# Tuning a minibinder against a Halonotius DUF4878 protein

The target was a DUF4878 domain-containing protein from Halonotius, possibly just one domain of it.

Target sequence: MRRRQILTASAMAMAGLAGCTGGDSTNEADTEGSPVVTTVEEFYTTLYENNDIEGANAMYHPDTESREMRPSDFEPFGGIESIKATIVSTEVVSQTDSTAEVHVEVTYNTPLGSATNEDWLTMRTNDGEWFVDYYLSDEARSDMSQAEIEEVMNQS

Starting 68-residue binder: HLSEEERRRIERIVATLLRYYRRMKNSPGHSEHPIDLLRIIIAELLRKLGYSDEEIERILREAIASPQ

Structure prediction before any mutation:
């Protein structure tokens, strides 16, 4: 028996399909283009359209504990240039003056296969400019308690 | 439908990617984002081979848990 993740083609936050889930994040956020969303989209463009690993690493917050990406990290796929990432939607889940949690629904295409995933990015400002502080996959986040997530966000 | 040739090819790719996954996950020098992408693609290939989500999670856990 095959299980379909999308028995209903709903625009709700079903994994991997709809680009309209971003609307739920506007309660305290400005409905205009958000600087933090712009930064997140620039991170993906820098890395996957421009294939600029060093440029994407420069978008990590100066105090991040995230490890910098290296070209060798992408060798299993045949190098960074072999991967395409298409953003389906971006949602700001929470935001303060200096931090934000952003969910990105992204479709990855590689020579080995394609998949749609929900990436979770923790963002932090430095001198009023947004940076990527920490990246969490949907799977990694689902294994963490709320207290553990808050600890990672505070330490980074 | 996967042909026998296609199935064997995918199985070889998965075996290779699981070795990369174990090495990168267990080494202190690798960034989290590329490791997570590798996990996503391995899972998709295993689904093509007919594994359930529960089996996929077990395979990924076992790949990094055993000493080599």
């Amino acid at each position: 028996m095959r299980r379909r993740q999308i028995l209903t083609a709903s625009a709700m936050a079903m994994a991997g399909l709809a680009g309209c889930t971003g609307g739920d994040s506007t309660n305290e956020a400005d409905t205009e283009g958000s600087p933090v969303v712009t930064t997140v989209e620039e991170f993906y463009t820098t890395l996957y359209e421009n294939n600029d690993i060093e440029g994407a690493n420069a978008m990590y917050h100066p105090d991040t504990e995230s490890r910098e990406m290296r070209p060798s990290d992408f060798e299993p796929f045949g190098g960074i240039e072999s991967i395409k990432a298409t953003i389906v939607s971006t949602e700001v889940v929470s935001q303060t003056d200096s931090t934000a949690e952003v969910h990105v629904e992204v479709t990855y295409n590689t020579p080995l296969g394609s998949a749609t995933n929900e990436d979770w990015l923790t963002m932090r400002t430095n001198d009023g400019e947004w940076f990527v502080d920490y990246y969490l996959s949907d799977e990694a986040r689902s294994d963490m308690s709320q207290a553990e997530i808050e600890e990672v966000m505070n330490q980074s | 439908h996967l042909s026998e040739e296609e199935r064997r090819r995918i199985e070889r790719i998965v075996a290779t990617l699981l070795r990369y996954y174990r090495r990168m996950k267990n080494s202190p020098g690798h960034s989290e984002h590329p490791i997570d992408l590798l996990r996503i693609i391995i899972a998709e290939l295993l689904r093509k081979l007919g594994y359930s989500d529960e089996e996929i999670e077990r395979i990924l856990r076992e790949a990094i848990a055993s000493p080599q």

The binder's second helix lay across the target's Met69, Phe74, Phe77, Tyr108 and Tyr135. The loop before it hydrogen-bonded to target Arg67, Arg70 and Asp73, while the first helix touched target Asp73, Pro76 and Leu112.

All structures and outcomes here were computed, not measured, and real binding may differ. Each round mutated the current lead, the best binder so far.

## Round 1: Ile40 to Val

The binder's Ile40 rested on target Asn117. If I had to sum up the prediction in a word, it'd be neutral. Valine kept that contact, so isoleucine's extra carbon apparently added little.

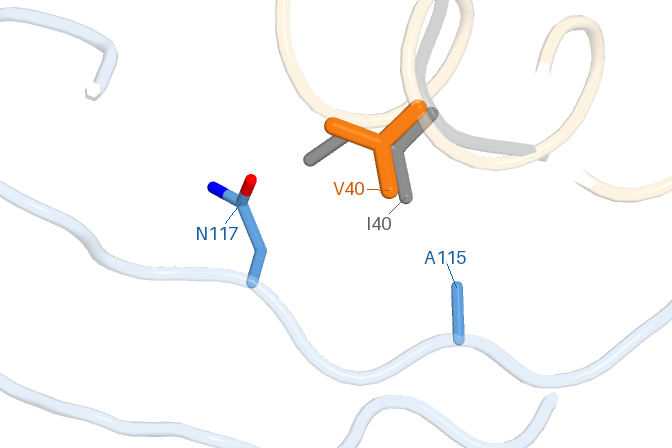
Ile40 to Val near Ala115 and Asn117, with the old side chain gray, the new one orange and target residues blue. Each close-up shows one of several predicted models, with close polar atoms joined by dashes; only those that persist from model to model count as bonds in the text.

## Round 2: Pro34 to Leu

Pro34, early in the second helix, sat against target Met69, Asp73 and Phe74. The predicted outcome was a large loss of binding. Leucine touched the same residues, but binder Ser31 lost its hydrogen bond to the target's Arg67 backbone. Proline's compact, rigid ring may have held this corner in shape.

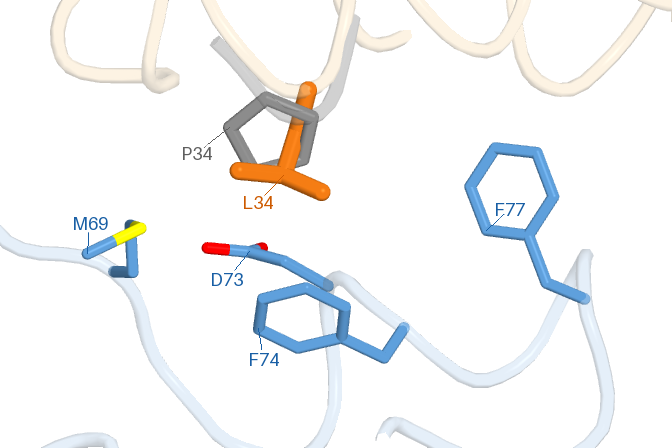
Pro34 to Leu near target Met69, Asp73 and Phe74.

## Round 3: Arg39 to Tyr

Arg39 formed a salt bridge with target Glu139. Against the current lead, the computed result was a gain, and Tyr39 was carried forward. The ring lay against target Asp138 and Glu139, while binder Lys25 took over the salt bridge. The design probably gained packing without sacrificing charge pairing.

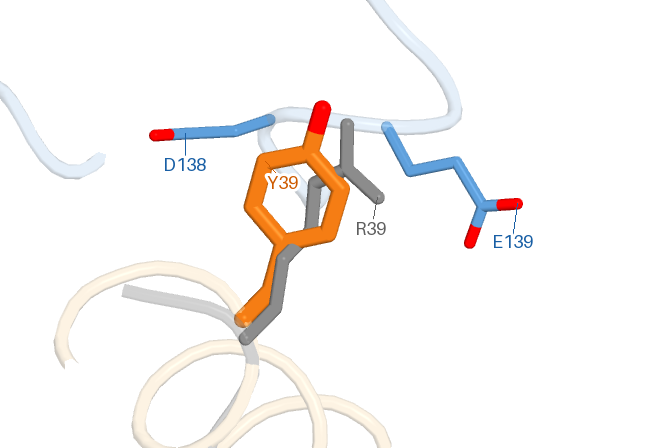
Arg39 to Tyr near target Asp138 and Glu139.

## Round 4: Leu17 to Val, Leu37 to Gln, Ile41 to Val, Glu44 to Tyr

Leu17 touched target Leu112, Leu37 and Ile41 shared target Phe77, and Glu44 met target Ala115. According to the prediction, this variant bound far worse than the current lead. It had no reliable placement on the target. Shrinking hydrophobic side chains and putting an amide in a greasy site could both have hurt.

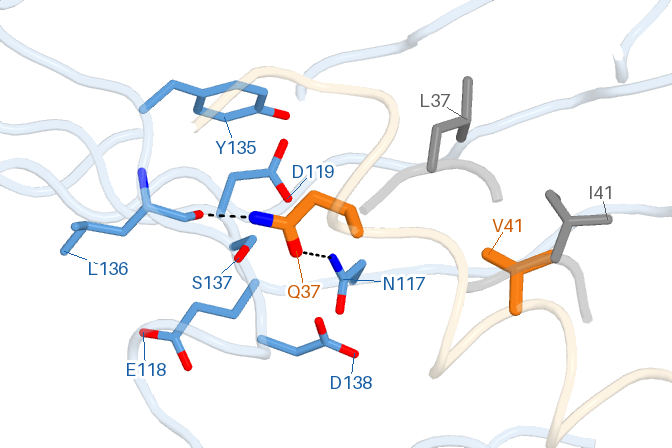
Leu37 to Gln and Ile41 to Val, with target Asn117, Asp119 and Tyr135.

## Round 5: Arg9 to Glu, Ala15 to Arg, His30 to Ala, Leu38 to Val

Leu38 lay on target Pro76 and Phe77, while the other three had little or no target contact. The expected effect on binding was an improvement, and all four joined the current lead. Val38 kept both partners, binder Ser31 gained a backbone hydrogen bond to target Asp73, and binder Glu32 bonded to the target's Arg67 backbone. This round alone could not assign the credit.

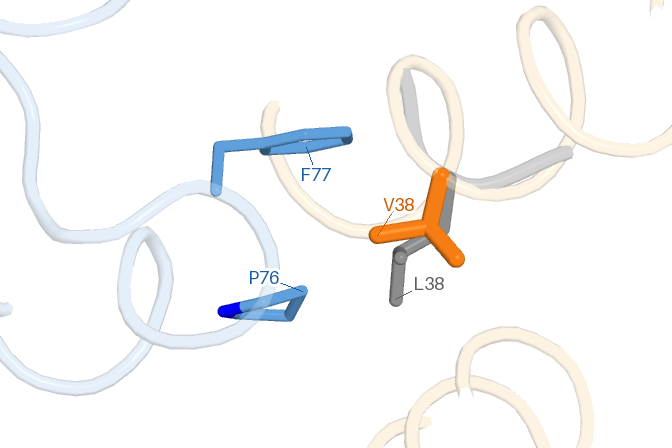
Leu38 to Val near target Pro76 and Phe77.

## Round 6: Glu32 to Phe

Glu32 hydrogen-bonded to the target's Arg67 backbone. So, the variant versus the current lead: it was predicted to bind much more weakly. Phenylalanine only grazed the target, and binder Ser31 and Asp36 each lost a hydrogen bond. A nonpolar side chain could not replace glutamate's bond, which likely steadied its neighbors.

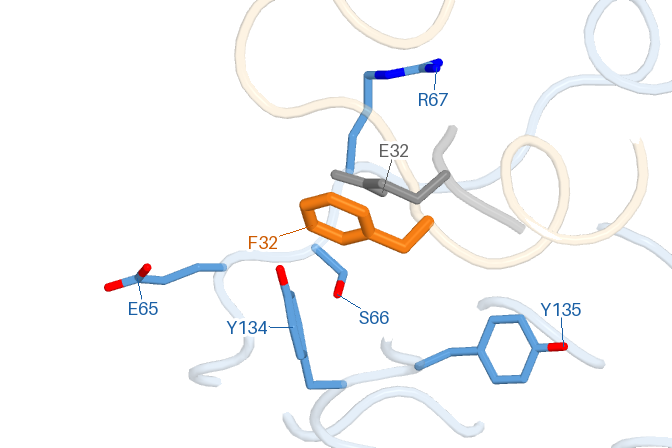
Glu32 to Phe near target Ser66, Arg67 and Tyr134.

## Round 7: Ile13 to Leu, Tyr20 to Leu, Met24 to Leu, Asp36 to Lys

The first three touched target Leu112, Glu75/Pro76 and Asp73, respectively. Asp36 hydrogen-bonded to target Tyr135 and the Asp138 backbone, close to the similarly charged Asp119. In a word, the prediction was worse, and by a lot. Lys36 made a salt bridge with target Asp119, but the first helix's contacts thinned and binder Ser31 let go of target Arg67. Those losses may have outweighed the new charge pair.

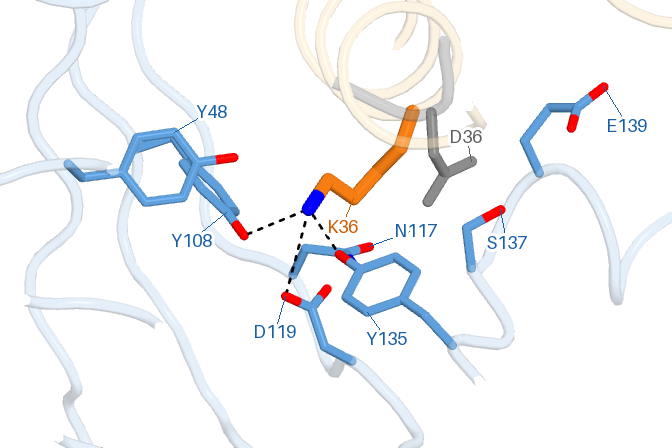
Asp36 to Lys near target Tyr108, Asp119 and Tyr135.

## Round 8: Pro28 to Gly, Glu32 to His, Pro34 to Arg, Arg61 to Ser

Pro28 and Glu32 hydrogen-bonded to target Arg67, Pro34 nestled by target Met69 and Phe74, and Arg61 paired with target Asp143. The modelled outcome was a steep drop in binding. All those interactions disappeared, with Arg34 touching only target Asp73. Positions 32 and 34 had each proved sensitive alone, making them plausible culprits.

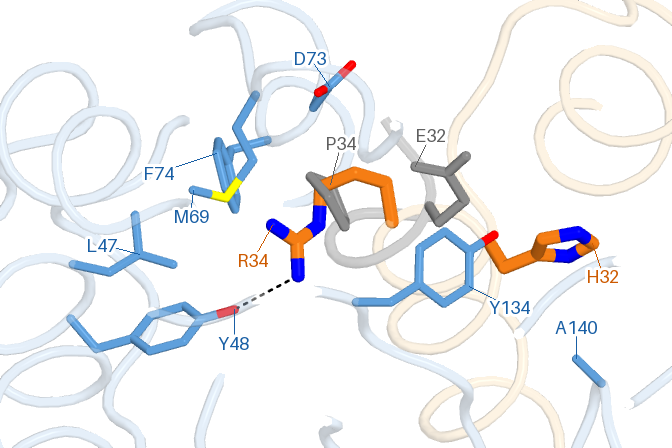
Pro34 to Arg and Glu32 to His, with target Met69, Asp73, Phe74 and Tyr134.

## Round 9: Ile40 to Met

Ile40 still leaned on target Asn117. Compared with the current lead, the predicted result was a loss. Methionine additionally reached target Tyr108 and Ala115, so the contacts do not explain it. Ordering a more flexible side chain may have carried a cost.

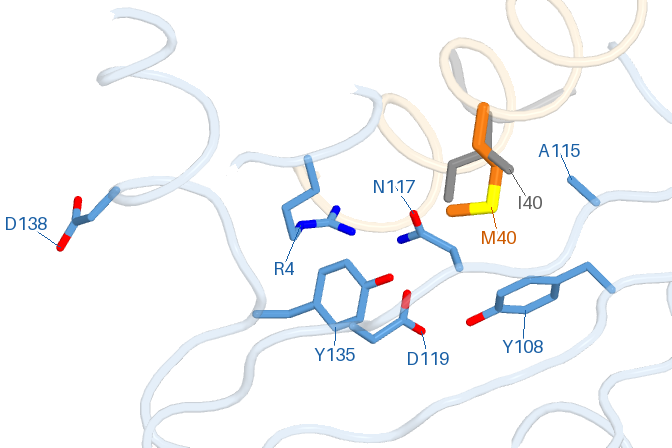
Ile40 to Met near target Tyr108, Ala115 and Asn117.

## Round 10: Tyr20 to His, Pro28 to Gln, Glu32 to Arg, Leu37 to Val

Tyr20 covered target Glu75 and Pro76, Pro28 and Glu32 held target Arg67, and Leu37 met target Phe77, Ile83 and Tyr108. The prediction had this variant binding far worse than the current lead. No trustworthy binding arrangement emerged. Placing a positive charge near target Arg67 and shortening Leu37 were both possible causes.

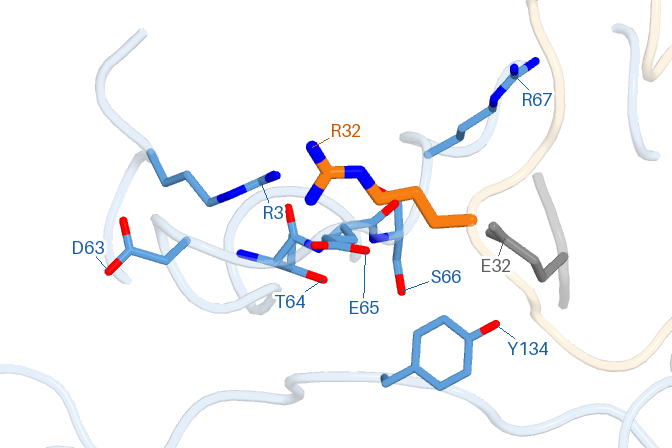
Glu32 to Arg, with the variant laid onto the earlier design's pose, near target Glu65, Ser66 and Arg67.

## Round 11: Asp36 to Gly, Ile40 to Leu, Ile41 to Phe, Glu44 to Lys

Asp36 bonded to target Tyr135 and Asp138, while the others lined the target's Thr110 to Asn117 stretch, Ile41 also touching Phe77. The computed effect on binding was neutral. Phe41 spread farther, reaching target Tyr108 and Leu112. Gly36 gave up hydrogen bonds but also escaped nearby negative charges, so gains and losses may have cancelled.

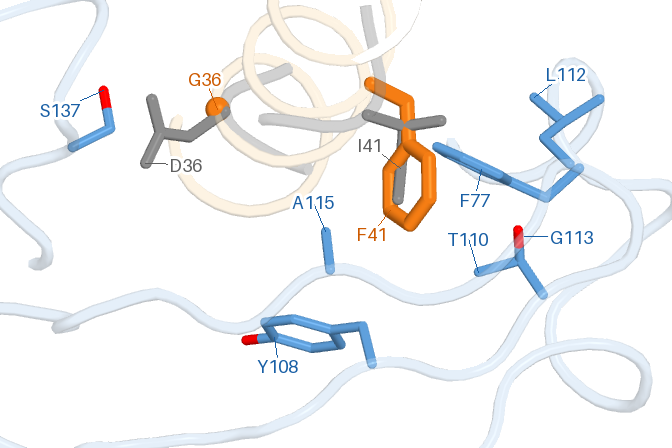
Ile41 to Phe and Asp36 to Gly, with target Phe77, Tyr108, Thr110 and Ser137.

## Round 12: Glu32 to Leu

Glu32 was again the link to the target's Arg67 backbone. So, leucine versus the current lead: predicted binding was weaker. Leu32 settled on target Tyr134, but that link vanished, as did binder Ser31's bond to target Asp73. As with phenylalanine, the missing polar group seemed to matter.

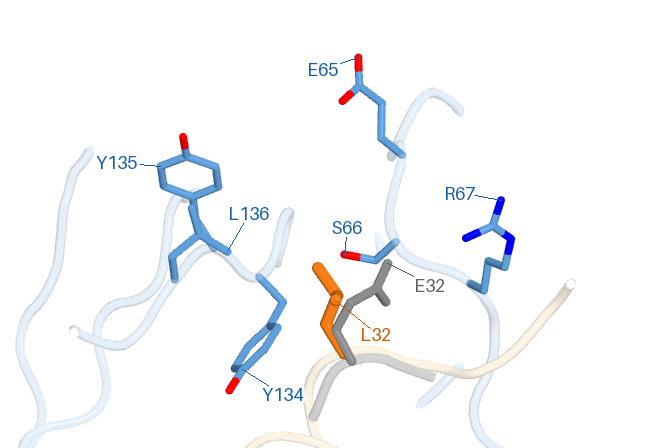
Glu32 to Leu near target Arg67 and Tyr134.

## Round 13: Ser27 to Asp, Ala30 to Asp, Ser31 to Trp, Ile40 to Asn

Ser27 and Ala30 only brushed the target, Ser31 hydrogen-bonded to target Arg67 and Asp73, and Ile40 touched target Asn117. My short summary of the prediction would be much worse. Asp27 paired with target Arg70, though near the negative Asp73, and Asn40 bonded to target Asn117. Trp31 lost serine's bonds and hardly made contact, suggesting it was too bulky for this spot.

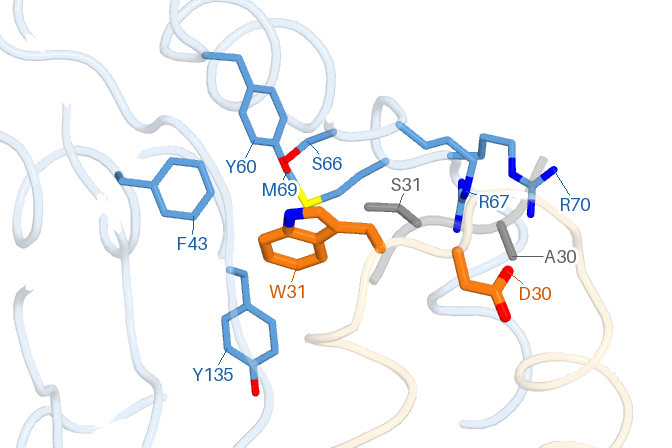
Ser31 to Trp and Ala30 to Asp, with target Ser66, Arg67, Met69 and Arg70.

## Round 14: His33 to Met, Asp36 to Gly, Ile40 to Leu, Glu44 to Ala

His33 hydrogen-bonded to target Tyr48. Asp36, Ile40 and Glu44 met target Tyr135, Asn117 and Ala115, respectively. The expected outcome was no real change in binding. Met33 traded the hydrogen bond for contact with target Phe43, and Leu40 added target Tyr108 and Ala115. Extra packing perhaps offset the lost polar contacts.

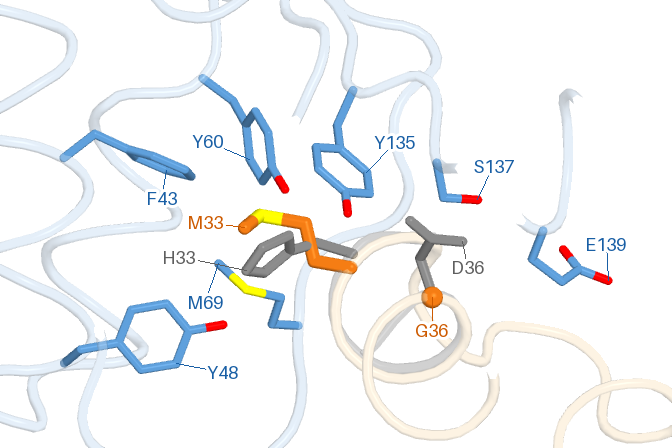
His33 to Met and Asp36 to Gly, with target Phe43, Tyr48, Tyr135 and Ser137.

## Round 15: Tyr20 to Trp, Ala30 to Ser, Asp36 to Gly, Ile40 to Leu

Tyr20 lay over target Glu75 and Pro76, Ala30 skimmed target Arg70, and Asp36 and Ile40 met target Tyr135 and Asn117. Against the current lead, the modelled result was a wash. Trp20 kept tyrosine's partners and Ser30 bonded to target Arg70. Gly36 with Leu40 again appeared tolerable, with binder Tyr21 bonding to target Glu139 each time.

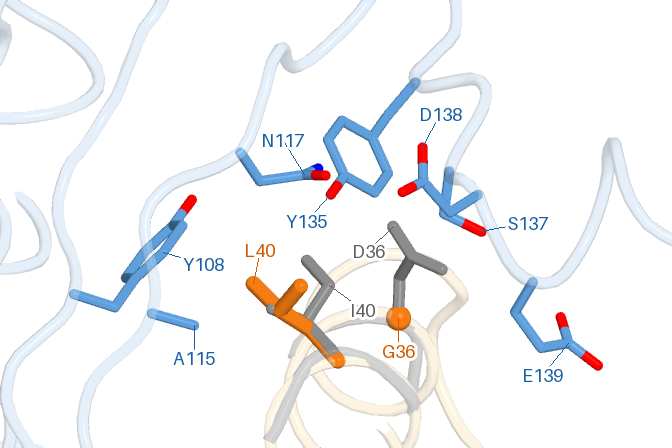
Asp36 to Gly and Ile40 to Leu, with target Tyr108, Asn117, Tyr135 and Ser137.

## Round 16: Gly29 to Arg, Asp36 to Ile, Tyr39 to Phe, Glu44 to Gln

Gly29 grazed the target's Arg67 loop, Asp36 and Tyr39 shared target Asp138, and Glu44 touched target Ala115. According to the prediction, the variant bound far less well than the current lead. The binder shifted, Ile36 landed on target Tyr134, Phe39 lost steady contact, and binder Lys25's salt bridge broke. Removing polar groups beside this acidic patch may have loosened it.

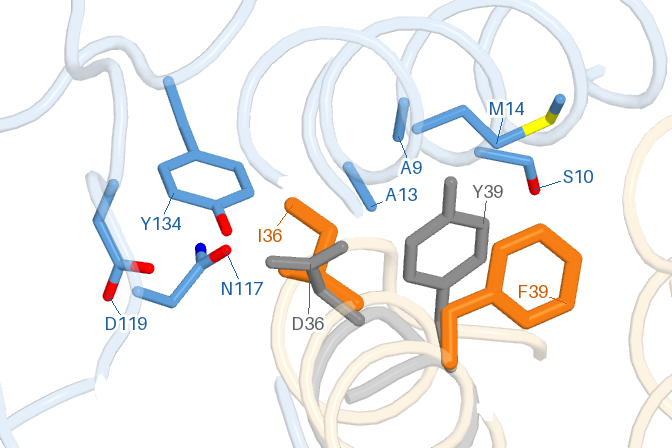
Asp36 to Ile and Tyr39 to Phe, with the old binder laid onto the new pose, near target Asn117, Asp119 and Tyr134.

## Round 17: Val38 to Leu

Val38 sat on target Pro76 and Phe77, and this mutation restored the original residue. The predicted effect on binding was a reduction. Leucine kept both partners, but binder Ile41 lost touch with target Gly113. The smaller valine probably let the helix seat better, suggesting it contributed in round 5.

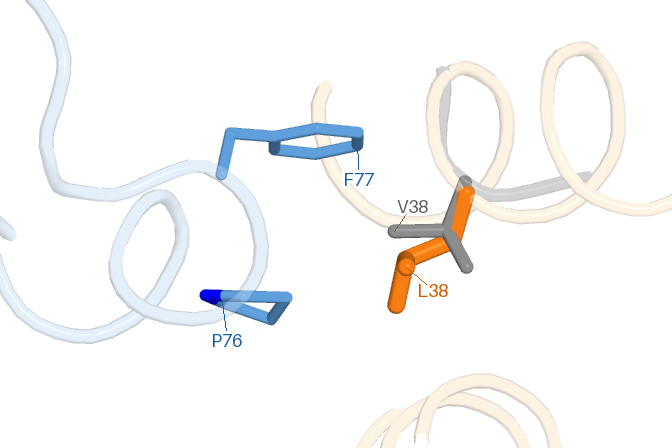
Val38 to Leu near target Pro76 and Phe77.

## Round 18: Leu37 to Phe

Leu37 fitted among target Phe77, Ile83 and Tyr108. So, phenylalanine versus the current lead: computed binding was far weaker. The ring also reached target Thr110, but binder Ser31 and Glu32 lost hydrogen bonds and Val38 left target Pro76. It probably overfilled the site and nudged the helix.

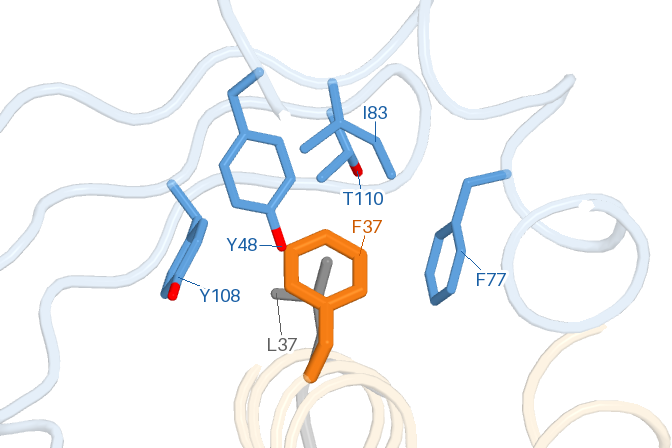
Leu37 to Phe near target Phe77, Ile83, Tyr108 and Thr110.

## What this target wants from a binder

The best design came from round 5 and was predicted to bind far better than the start. It carried Arg9 to Glu, Ala15 to Arg, His30 to Ala, Leu38 to Val and Arg39 to Tyr.

Final sequence: HLSEEERREIERIVRTLLRYYRRMKNSPGASEHPIDLVYIIIAELLRKLGYSDEEIERILREAIASPQ

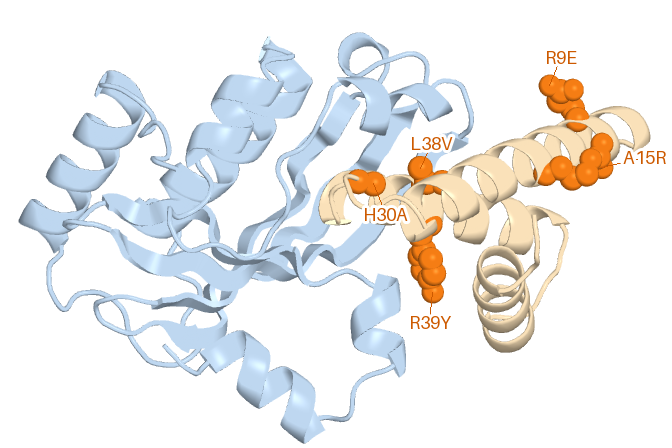
The final complex, with the target pale blue, the binder pale orange and side chains that differ from the start as orange spheres.

The predictions favored a snug hydrophobic face on the binder's second helix: Pro34 against target Met69 and Phe74, Leu37 among target Phe77, Ile83 and Tyr108, and Val38 on target Pro76. Larger side chains at each position fared worse.

They also favored polar anchors at the target's Arg67 loop, namely Glu32 and probably a small hydrogen-bonding residue like Ser31. Beside target Asp138 and Glu139, tyrosine beat arginine at binder position 39, with Lys25 supplying the charge partner.

Binder position 40 accepted isoleucine or valine, while positions 20, 33, 36, 41 and 44 tolerated some changes in combination. The predictions argued against methionine at 40, nonpolar residues at 32, and adding bulk or salt bridges at the expense of the existing fit.